# Reshaping a minibinder against an RCK domain

The target was an RCK N-terminal domain-containing protein, possibly represented here by just one of its domains.

Target sequence: MFVLIVGAGRVGSAVAKTALAAGHQVSVLDEDPLSHERLDVGEEGTWEDRGGRFTVGTALEIDALLEAGVEDADAFIAATDGDNTNLVIAQIAARRFQVERVIVRVMDPLRAAWYAEQGLETISPTAHAIDMFEKALGLD

The starting design was a helical minibinder of 90 residues.

Starting sequence: SEEEERRRELEERAERLDSKKLMAFIEAVMAKADEEDMEEILDLLHKIMRNLENYKEYVEKIRKIAGDNEEILKALEPFIEELEKLLAAQ

Here is the predicted structure of the unmutated complex.
Amino acid sequence: MFVLIVGAGRVGSAVAKTALAAGHQVSVLDEDPLSHERLDVGEEGTWEDRGGRFTVGTALEIDALLEAGVEDADAFIAATDGDNTNLVIAQIAARRFQVERVIVRVMDPLRAAWYAEQGLETISPTAHAIDMFEKALGLD
Amino acid sequence: SEEEERRRELEERAERLDSKKLMAFIEAVMAKADEEDMEEILDLLHKIMRNLENYKEYVEKIRKIAGDNEEILKALEPFIEELEKLLAAQ
Repeated sequence: MFVLIVGAGRVGSAVAKTALAAGHQVSVLDEDPLSHERLDVGEEGTWEDRGGRFTVGTALEIDALLEAGVEDADAFIAATDGDNTNLVIAQIAARRFQVERVIVRVMDPLRAAWYAEQGLETISPTAHAIDMFEKALGLD
Repeated sequence: SEEEERRRELEERAERLDSKKLMAFIEAVMAKADEEDMEEILDLLHKIMRNLENYKEYVEKIRKIAGDNEEILKALEPFIEELEKLLAAQ
């Protein structure tokens, strides 16, 4: 499948590398050109040598989403550091571009419930970490 | 560049918006606008997120599209108040 990942932080870049290794087509969009380096860490050859696609731009611009291939995307992952940004670009991917599967990273665990009410598939790393610490202490 | 730095600063301000009010507005639009109006309003919201300093222009366009849709207009006003508070707080 064609996977568009927005945000090449630690999570986004790791998922991108795993998806590409699994035989998917992977496009990454990040506003910081230095983020490209994360896609090369621990790999032979560049991201592009391995068949990956990387676009420098802000996901808050429709033209950047188009350049990154949002119109061809089967899956869209909003993994920027901004929860509000992730919410908005996820809605654009789902509603305007009709991407079949949209997954949103939510840094604020209280926001995760609100995102789920929108029908978006959410991943809340902080909520998972909180649950793990509470379980470790027997507070669940 | 100065242009990129300014845009980054504006994007950071957008992340301080109250997500609850943002989500309430999005929910009202998705529930009450037809497909064409929903797409246009979401595009205008995207522009607001990118350029908070010029939000009034985009808000007026949203009001025009909403027309007399009470649910959308009711959700829009708390969102505008949040924008104004954010831009005033420095």

The site on the target centred on the helix running from D83 to R96, polar at its start, hydrophobic around L87, V88 and I92, and basic at R95 and R96. It was flanked by R111, W114 and Q118, and by an acidic region containing E31, E61 and D63. All structures and binding outcomes below were computed, not measured. A script chose the substitutions, all in the binder, and each variant was compared with the baseline, the best design up to that point.

## 1. L17F/L42F/R50L

The L17F/L42F/R50L variant was predicted to be a far worse binder than the starting design. Originally, the backbone of loop residue L17 hydrogen-bonded to target N84, while in helix 3 L42 grazed target I92 and R50 formed a salt bridge with target E61. The variant could not be placed reliably, so the cause remained unclear.

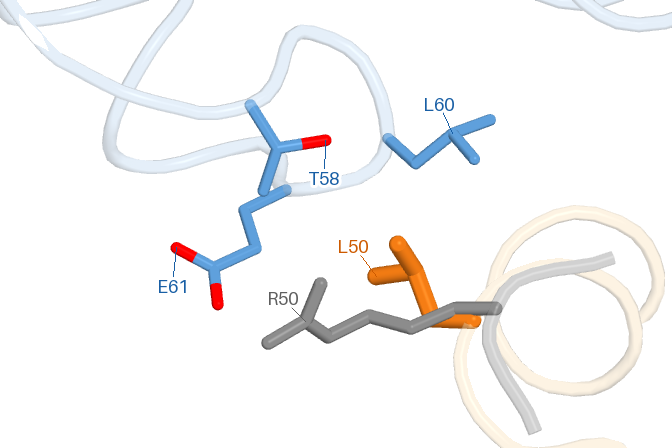
R50L overlaid on the earlier design's pose near target T58, L60 and E61, with the old side chain gray, the new one orange and target residues blue. The close-ups each come from a single predicted structure, whose polar contacts are dashed; the text follows the consensus of the predictions, so the two can differ.

## 2. M23F/I26V

With M23F/I26V, predicted binding improved. In helix 2, M23 had rested against target L87 and W114; F23 kept both, reached Q91 and Q118, and hydrogen-bonded to Q91 through its backbone. V26 retained the contact with target Q91 and added V88. An aromatic ring probably filled this partly hydrophobic surface better, although the two substitutions were not separated. The pair became the baseline, despite binder E15 losing its hydrogen bonds to target T85.

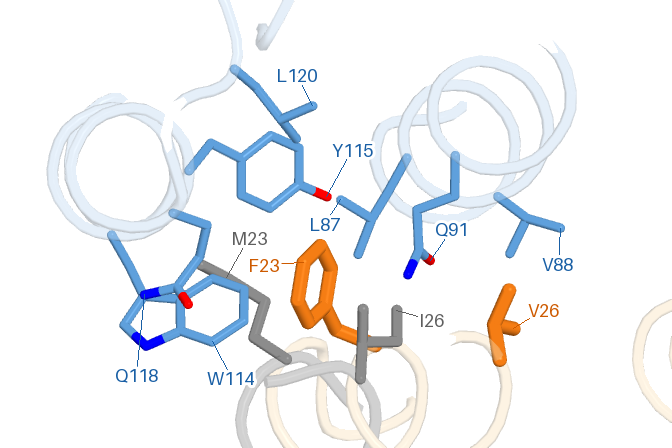
M23F and I26V among target L87, V88, Q91, W114 and Q118.

## 3. R16K/E27R

With R16K/E27R in place, the binder was expected to bind less well. R16, in helix 1, had only brushed target R111, and K16 made no lasting contact. In helix 2, E27 had hydrogen-bonded to target Q91 and paired with R95, whereas R27 scarcely reached either. The backbone bond from binder F23 to Q91 also disappeared. These lost polar contacts may explain the decline, and the baseline stayed.

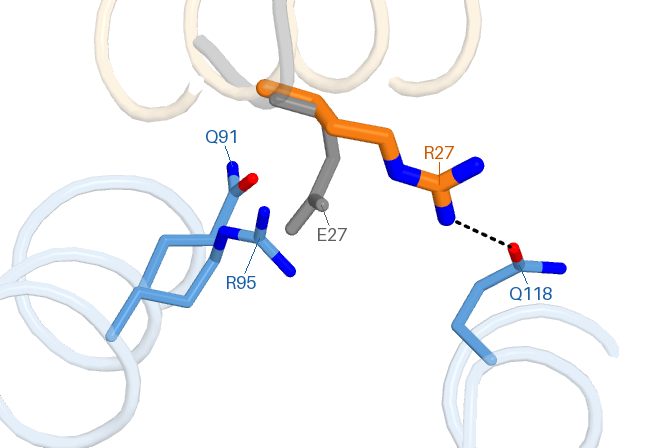
E27R beside target Q91, R95 and Q118.

## 4. E15Q/V26T/E35D

The E15Q/V26T/E35D variant was a better binder than the baseline in the predictions. E15, near the end of helix 1, had paired with target R111 but sat close to the negative D83. Neutral Q15 gave up the salt bridge, escaped the repulsion and hydrogen-bonded to the target backbone from D83 to T85, as well as to the T85 side chain. An amide both donates and accepts hydrogen bonds, which plausibly suited this spot. T26 kept target Q91 but left V88, and D35 preserved a salt bridge with target R96. All three were carried forward.

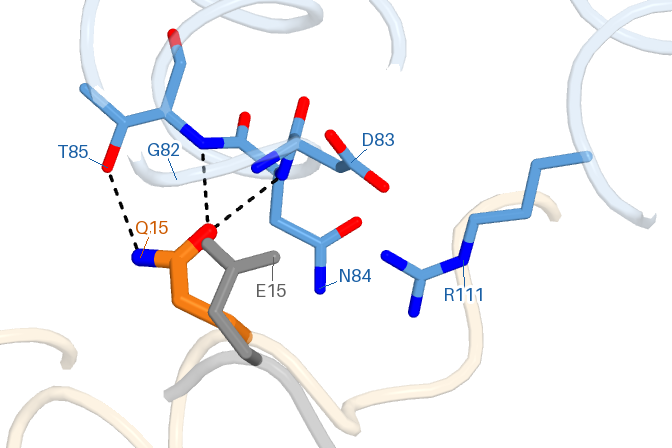
E15Q against target G82, D83, N84, T85 and R111.

## 5. K20W/E39T/R50H

Making K20W/E39T/R50H severely compromised predicted binding. W20 lay against target W114 as K20 had. In helix 3, T39 kept the contact with target I62 and removed a like-charge approach to D63. H50 lost the salt bridge that R50 had by then formed with target E31. These modest changes did not readily explain so large a drop, and the variant was set aside.

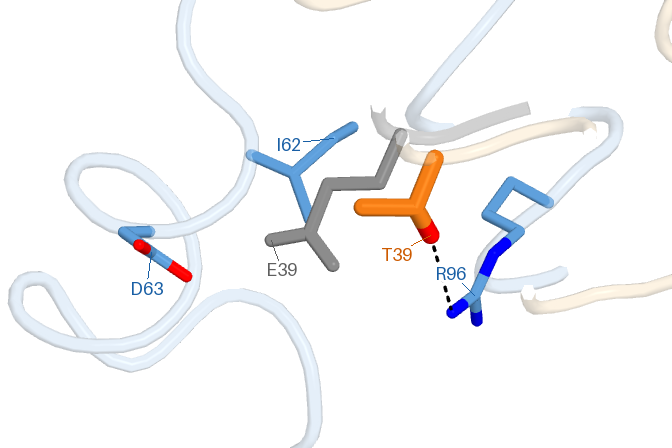
E39T near target I62, D63 and R96.

## 6. A14R/K20L/H46R

With A14R/K20L/H46R, the binder was expected to bind far worse. In the baseline, the A14 backbone bonded to target N84, K20 leaned on target W114, and H46 in helix 3 fitted against target T58, L60 and E61. A long arginine might have been hard to accommodate at 14 or 46, but no dependable pose emerged to check this. The baseline stayed.

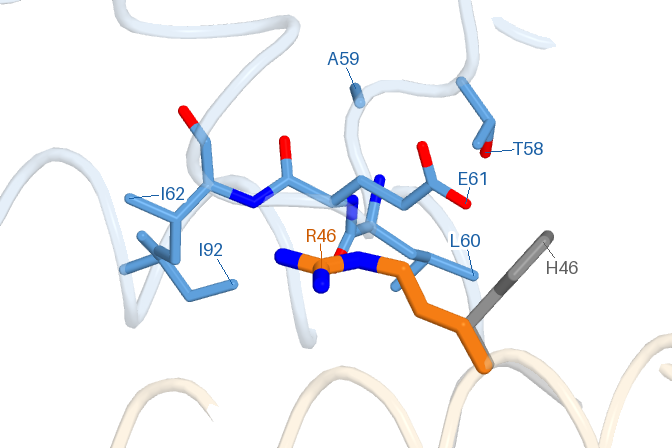
H46R overlaid on the earlier design's pose, near target T58, L60, E61 and I62.

## 7. A14V/D35N

The A14V/D35N variant was predicted to be about as good a binder as the baseline. V14 kept the hydrogen bond to target N84, which came from the backbone and needed no particular side chain. N35, in helix 3, lost the salt bridge with target R96, suggesting that this ion pair contributed little. Neither substitution was retained.

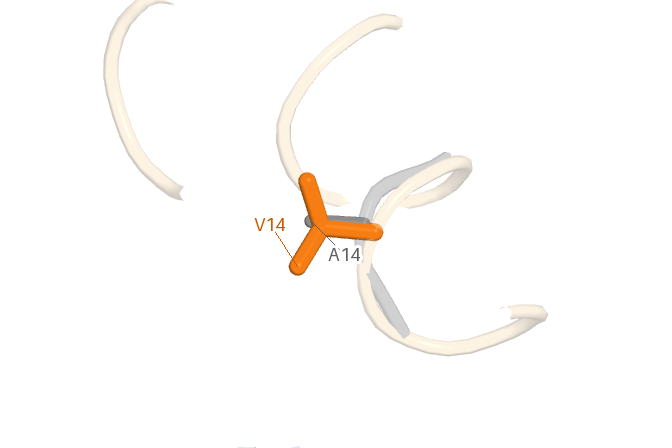
A14V, with no target residue close enough to be drawn.

## 8. S19P/E27K/M30L/E82D

Introducing S19P/E27K/M30L/E82D improved predicted binding. At the start of helix 2, where proline is often well tolerated, P19 traded the serine's hydrogen bond to target N84 for packing on R111. L30 covered target Q91, I92 and R95 as methionine had, and binder position 82 stayed out of the interface. K27 gave up the glutamate's polar bonds and lay against target R95 despite their like charges. The salt bridge lost in variant 3 was therefore dispensable, at least in this context. The contacts did not clearly explain the gain, but all four entered the baseline.

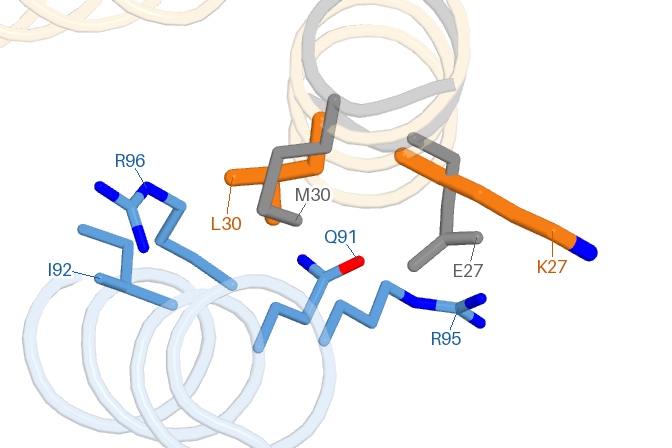
M30L and E27K facing target Q91, I92, R95 and R96.

## 9. R7K/M49S/R50S

With R7K/M49S/R50S, the binder was expected to bind about the same. Position 7 made no stable contact either way. The serines in helix 3 abandoned the packing of M49 on target N84 and the salt bridge from R50 to target E31, while binder P19 gained target W114. Losing the R50 ion pair was thus unlikely to be the whole explanation for variants 1 and 5. The baseline was unchanged.

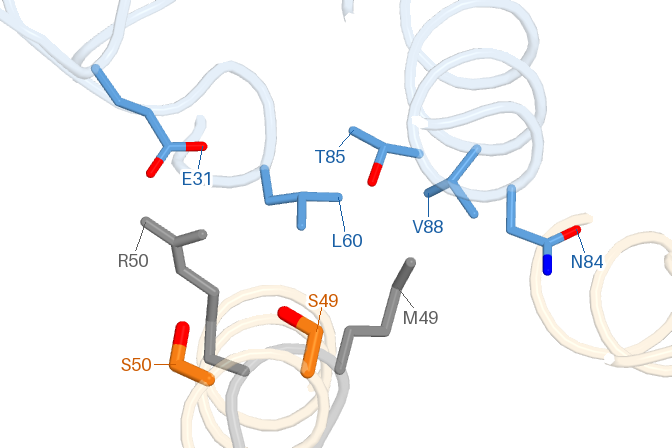
M49S and R50S near target E31, L60, N84 and V88.

## 10. K27Y/L42S

The K27Y/L42S variant roughly matched the baseline in predicted binding. Y27 lay on target R95 without the lysine's charge repulsion. S42 exchanged the leucine's packing on target I92 for a hydrogen bond to the L60 backbone, and binder R50 lost its salt bridge. Gains and losses may have cancelled, and neither substitution was kept.

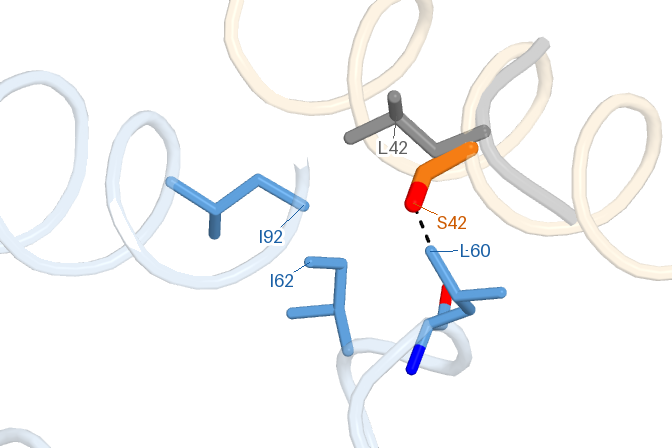
L42S near target L60, I62 and I92.

## 11. R7Y/P19T/M38W

Making R7Y/P19T/M38W weakened predicted binding. Y7 stayed clear of the target. T19 hydrogen-bonded to target N84 and R111 and touched W114 and Y115, where proline had only packed on R111. In helix 3, W38 spread beyond target R96 onto I62, I92 and F97. The richer contacts did not account for the decline; losing the rigid proline or accommodating the bulky indole may have carried a cost. The baseline stayed.

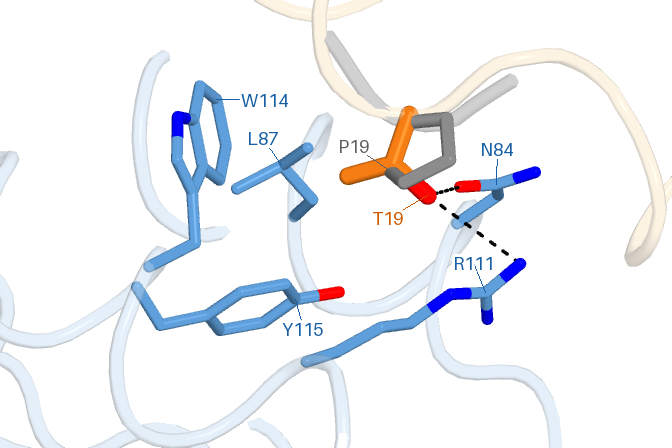
P19T among target N84, R111, W114 and Y115.

## 12. Q15F/F23R

With Q15F/F23R, the binder was expected to bind far worse. No credible pose was obtained. Phenylalanine could not reproduce the side-chain hydrogen bonds of Q15 around target D83 to T85, and arginine put a charge where F23 had covered target L87 and W114. Either mismatch could have been responsible, and both were discarded.

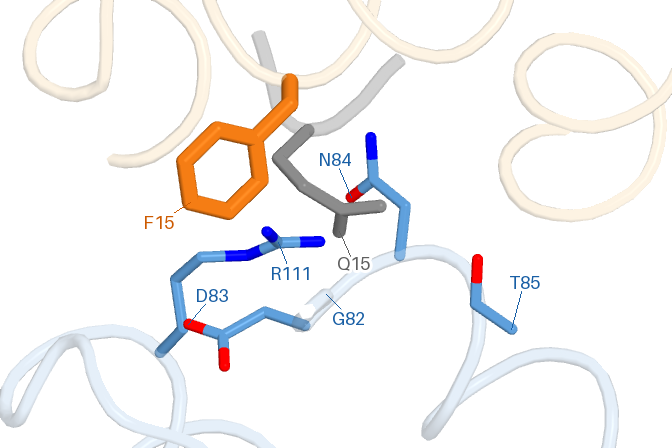
Q15F near target G82, D83, N84, T85 and R111.

## 13. R7E/T26A/K27L/R50K

The R7E/T26A/K27L/R50K variant was predicted to be a far worse binder than the baseline. E7 made no steady contact, L27 still lay on target R95, and K50 preserved the salt bridge with target E31. A26, however, lost the threonine's packing on target V88 and Q91, and binder L45 also left V88. A gap over the central target helix was a plausible, though unisolated, cause. Nothing was carried forward.

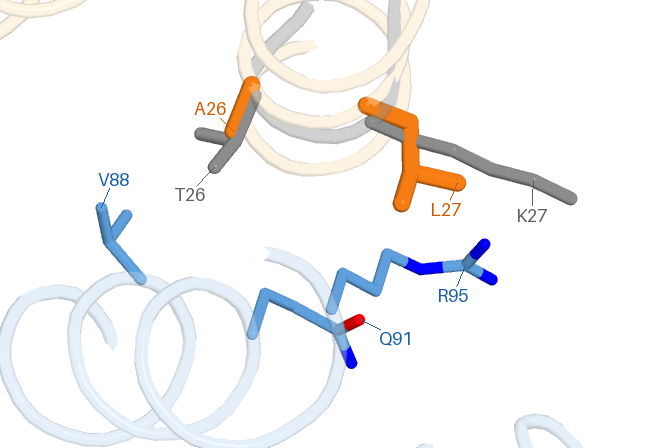
K27L and T26A opposite target V88, Q91 and R95.

## 14. F23Q/E39F/D43E

Introducing F23Q/E39F/D43E sharply reduced predicted binding. Q23 still reached target Q91, W114 and Q118 but no longer L87. F39 kept the contact with target I62, E43 remained near the like-charged target E61, and binder L45 again left V88. Together with variant 12, this suggested a need for a hydrophobic residue at 23, although position 39 had also changed in the much poorer variant 5. The baseline stayed.

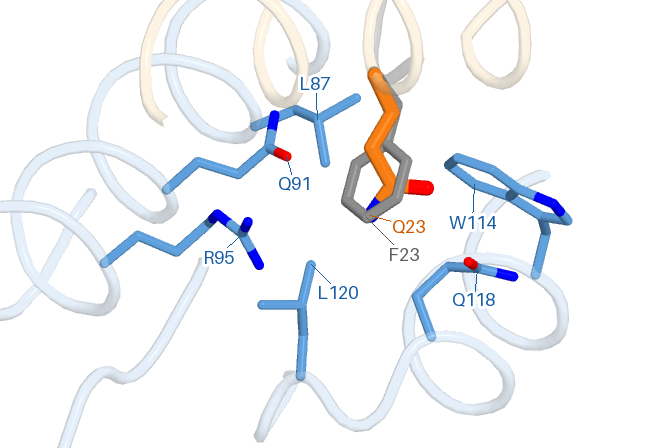
F23Q among target L87, Q91, W114 and Q118.

## 15. L17N/P19Y/K20F/L30F

With L17N/P19Y/K20F/L30F, the binder was expected to bind far worse. The substitutions altered the loop residue bonded to target N84 and put aromatic rings where helix 2 had met target R111, W114 and I92. Crowding or a disturbed turn was conceivable, but the pose was too uncertain to tell. The variant was dropped.

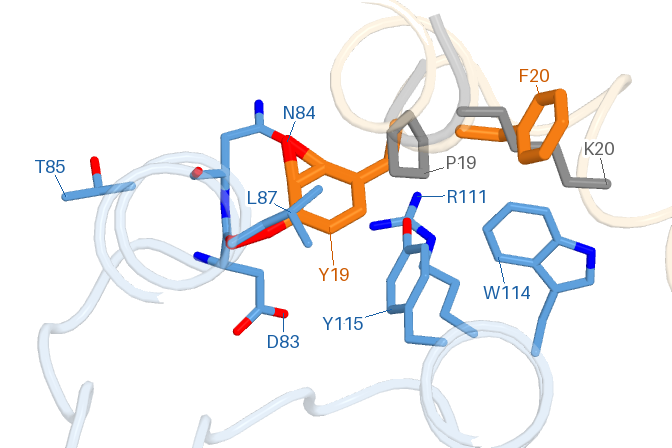
P19Y and K20F near target N84, L87, R111, W114 and Y115.

## 16. D43S/L45Q

The D43S/L45Q variant was predicted to be a better binder than the baseline. In helix 3, D43 had sat near the like-charged target E61, whereas S43 hydrogen-bonded to it. Binder H46 also gained a bond to E61, and F23 recovered its backbone bond to target Q91. Q45 gave up most of the leucine's contact with target V88, so losing that contact was probably not the main problem in variants 13 and 14. Turning repulsion into hydrogen bonding was the likeliest benefit, and both substitutions were kept.

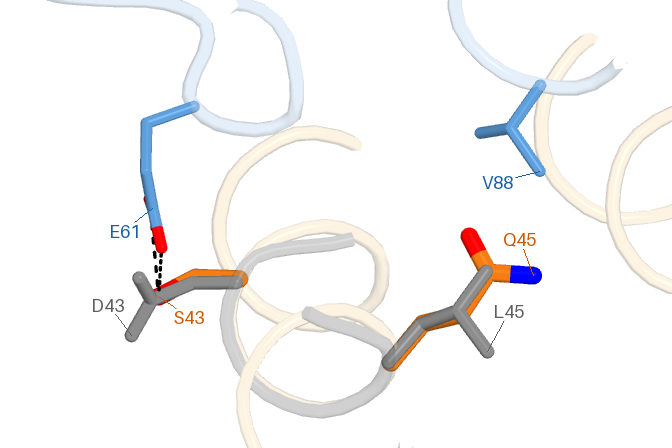
D43S and L45Q near target E61 and V88.

## The resulting design

Variant 16 was the best overall, with a confidently modelled interface and predicted binding far better than that of the start. It carried E15Q/S19P/M23F/I26T/E27K/M30L/E35D/D43S/L45Q/E82D.

Final sequence: SEEEERRRELEERAQRLDPKKLFAFTKAVLAKADDEDMEEILSLQHKIMRNLENYKEYVEKIRKIAGDNEEILKALEPFIEDLEKLLAAQ

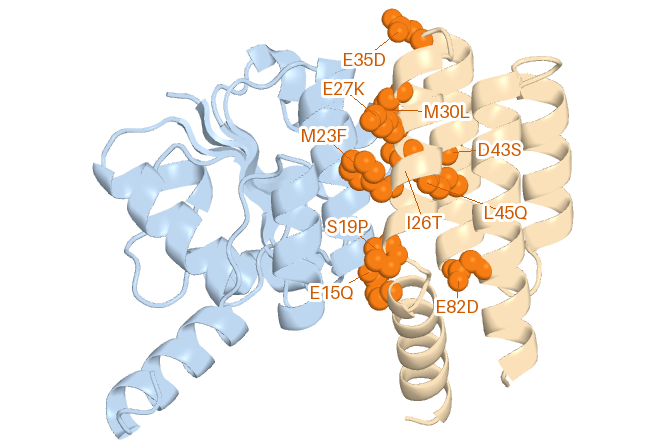
The final complex, with the target pale blue, the binder pale orange and side chains that differ from the start as orange spheres.

## What the target wanted

No substitution was tested alone, so these preferences were inferred from combinations. The predictions favored neutral hydrogen-bonding side chains beside the target's acidic residues: glutamine at binder position 15 for D83 to T85, and serine at 43, supported by H46, for E61. Binder backbone at 14 and 17 also held target N84.

In helix 2, they favored phenylalanine at 23 over target L87 and W114, valine or threonine at 26 against Q91, and leucine or methionine at 30 on I92. Proline at 19 belonged to the best design. Salt bridges from binder positions 27, 35 and 50 appeared dispensable.

The predictions argued against acidic residues at 15 and 43, an aromatic at 15, polar residues at 23 and alanine at 26. Every variant altering binder L17, K20, E39 or H46 fared far worse, making these positions worth preserving. Extra bulk and additional contacts did not by themselves ensure better predicted binding.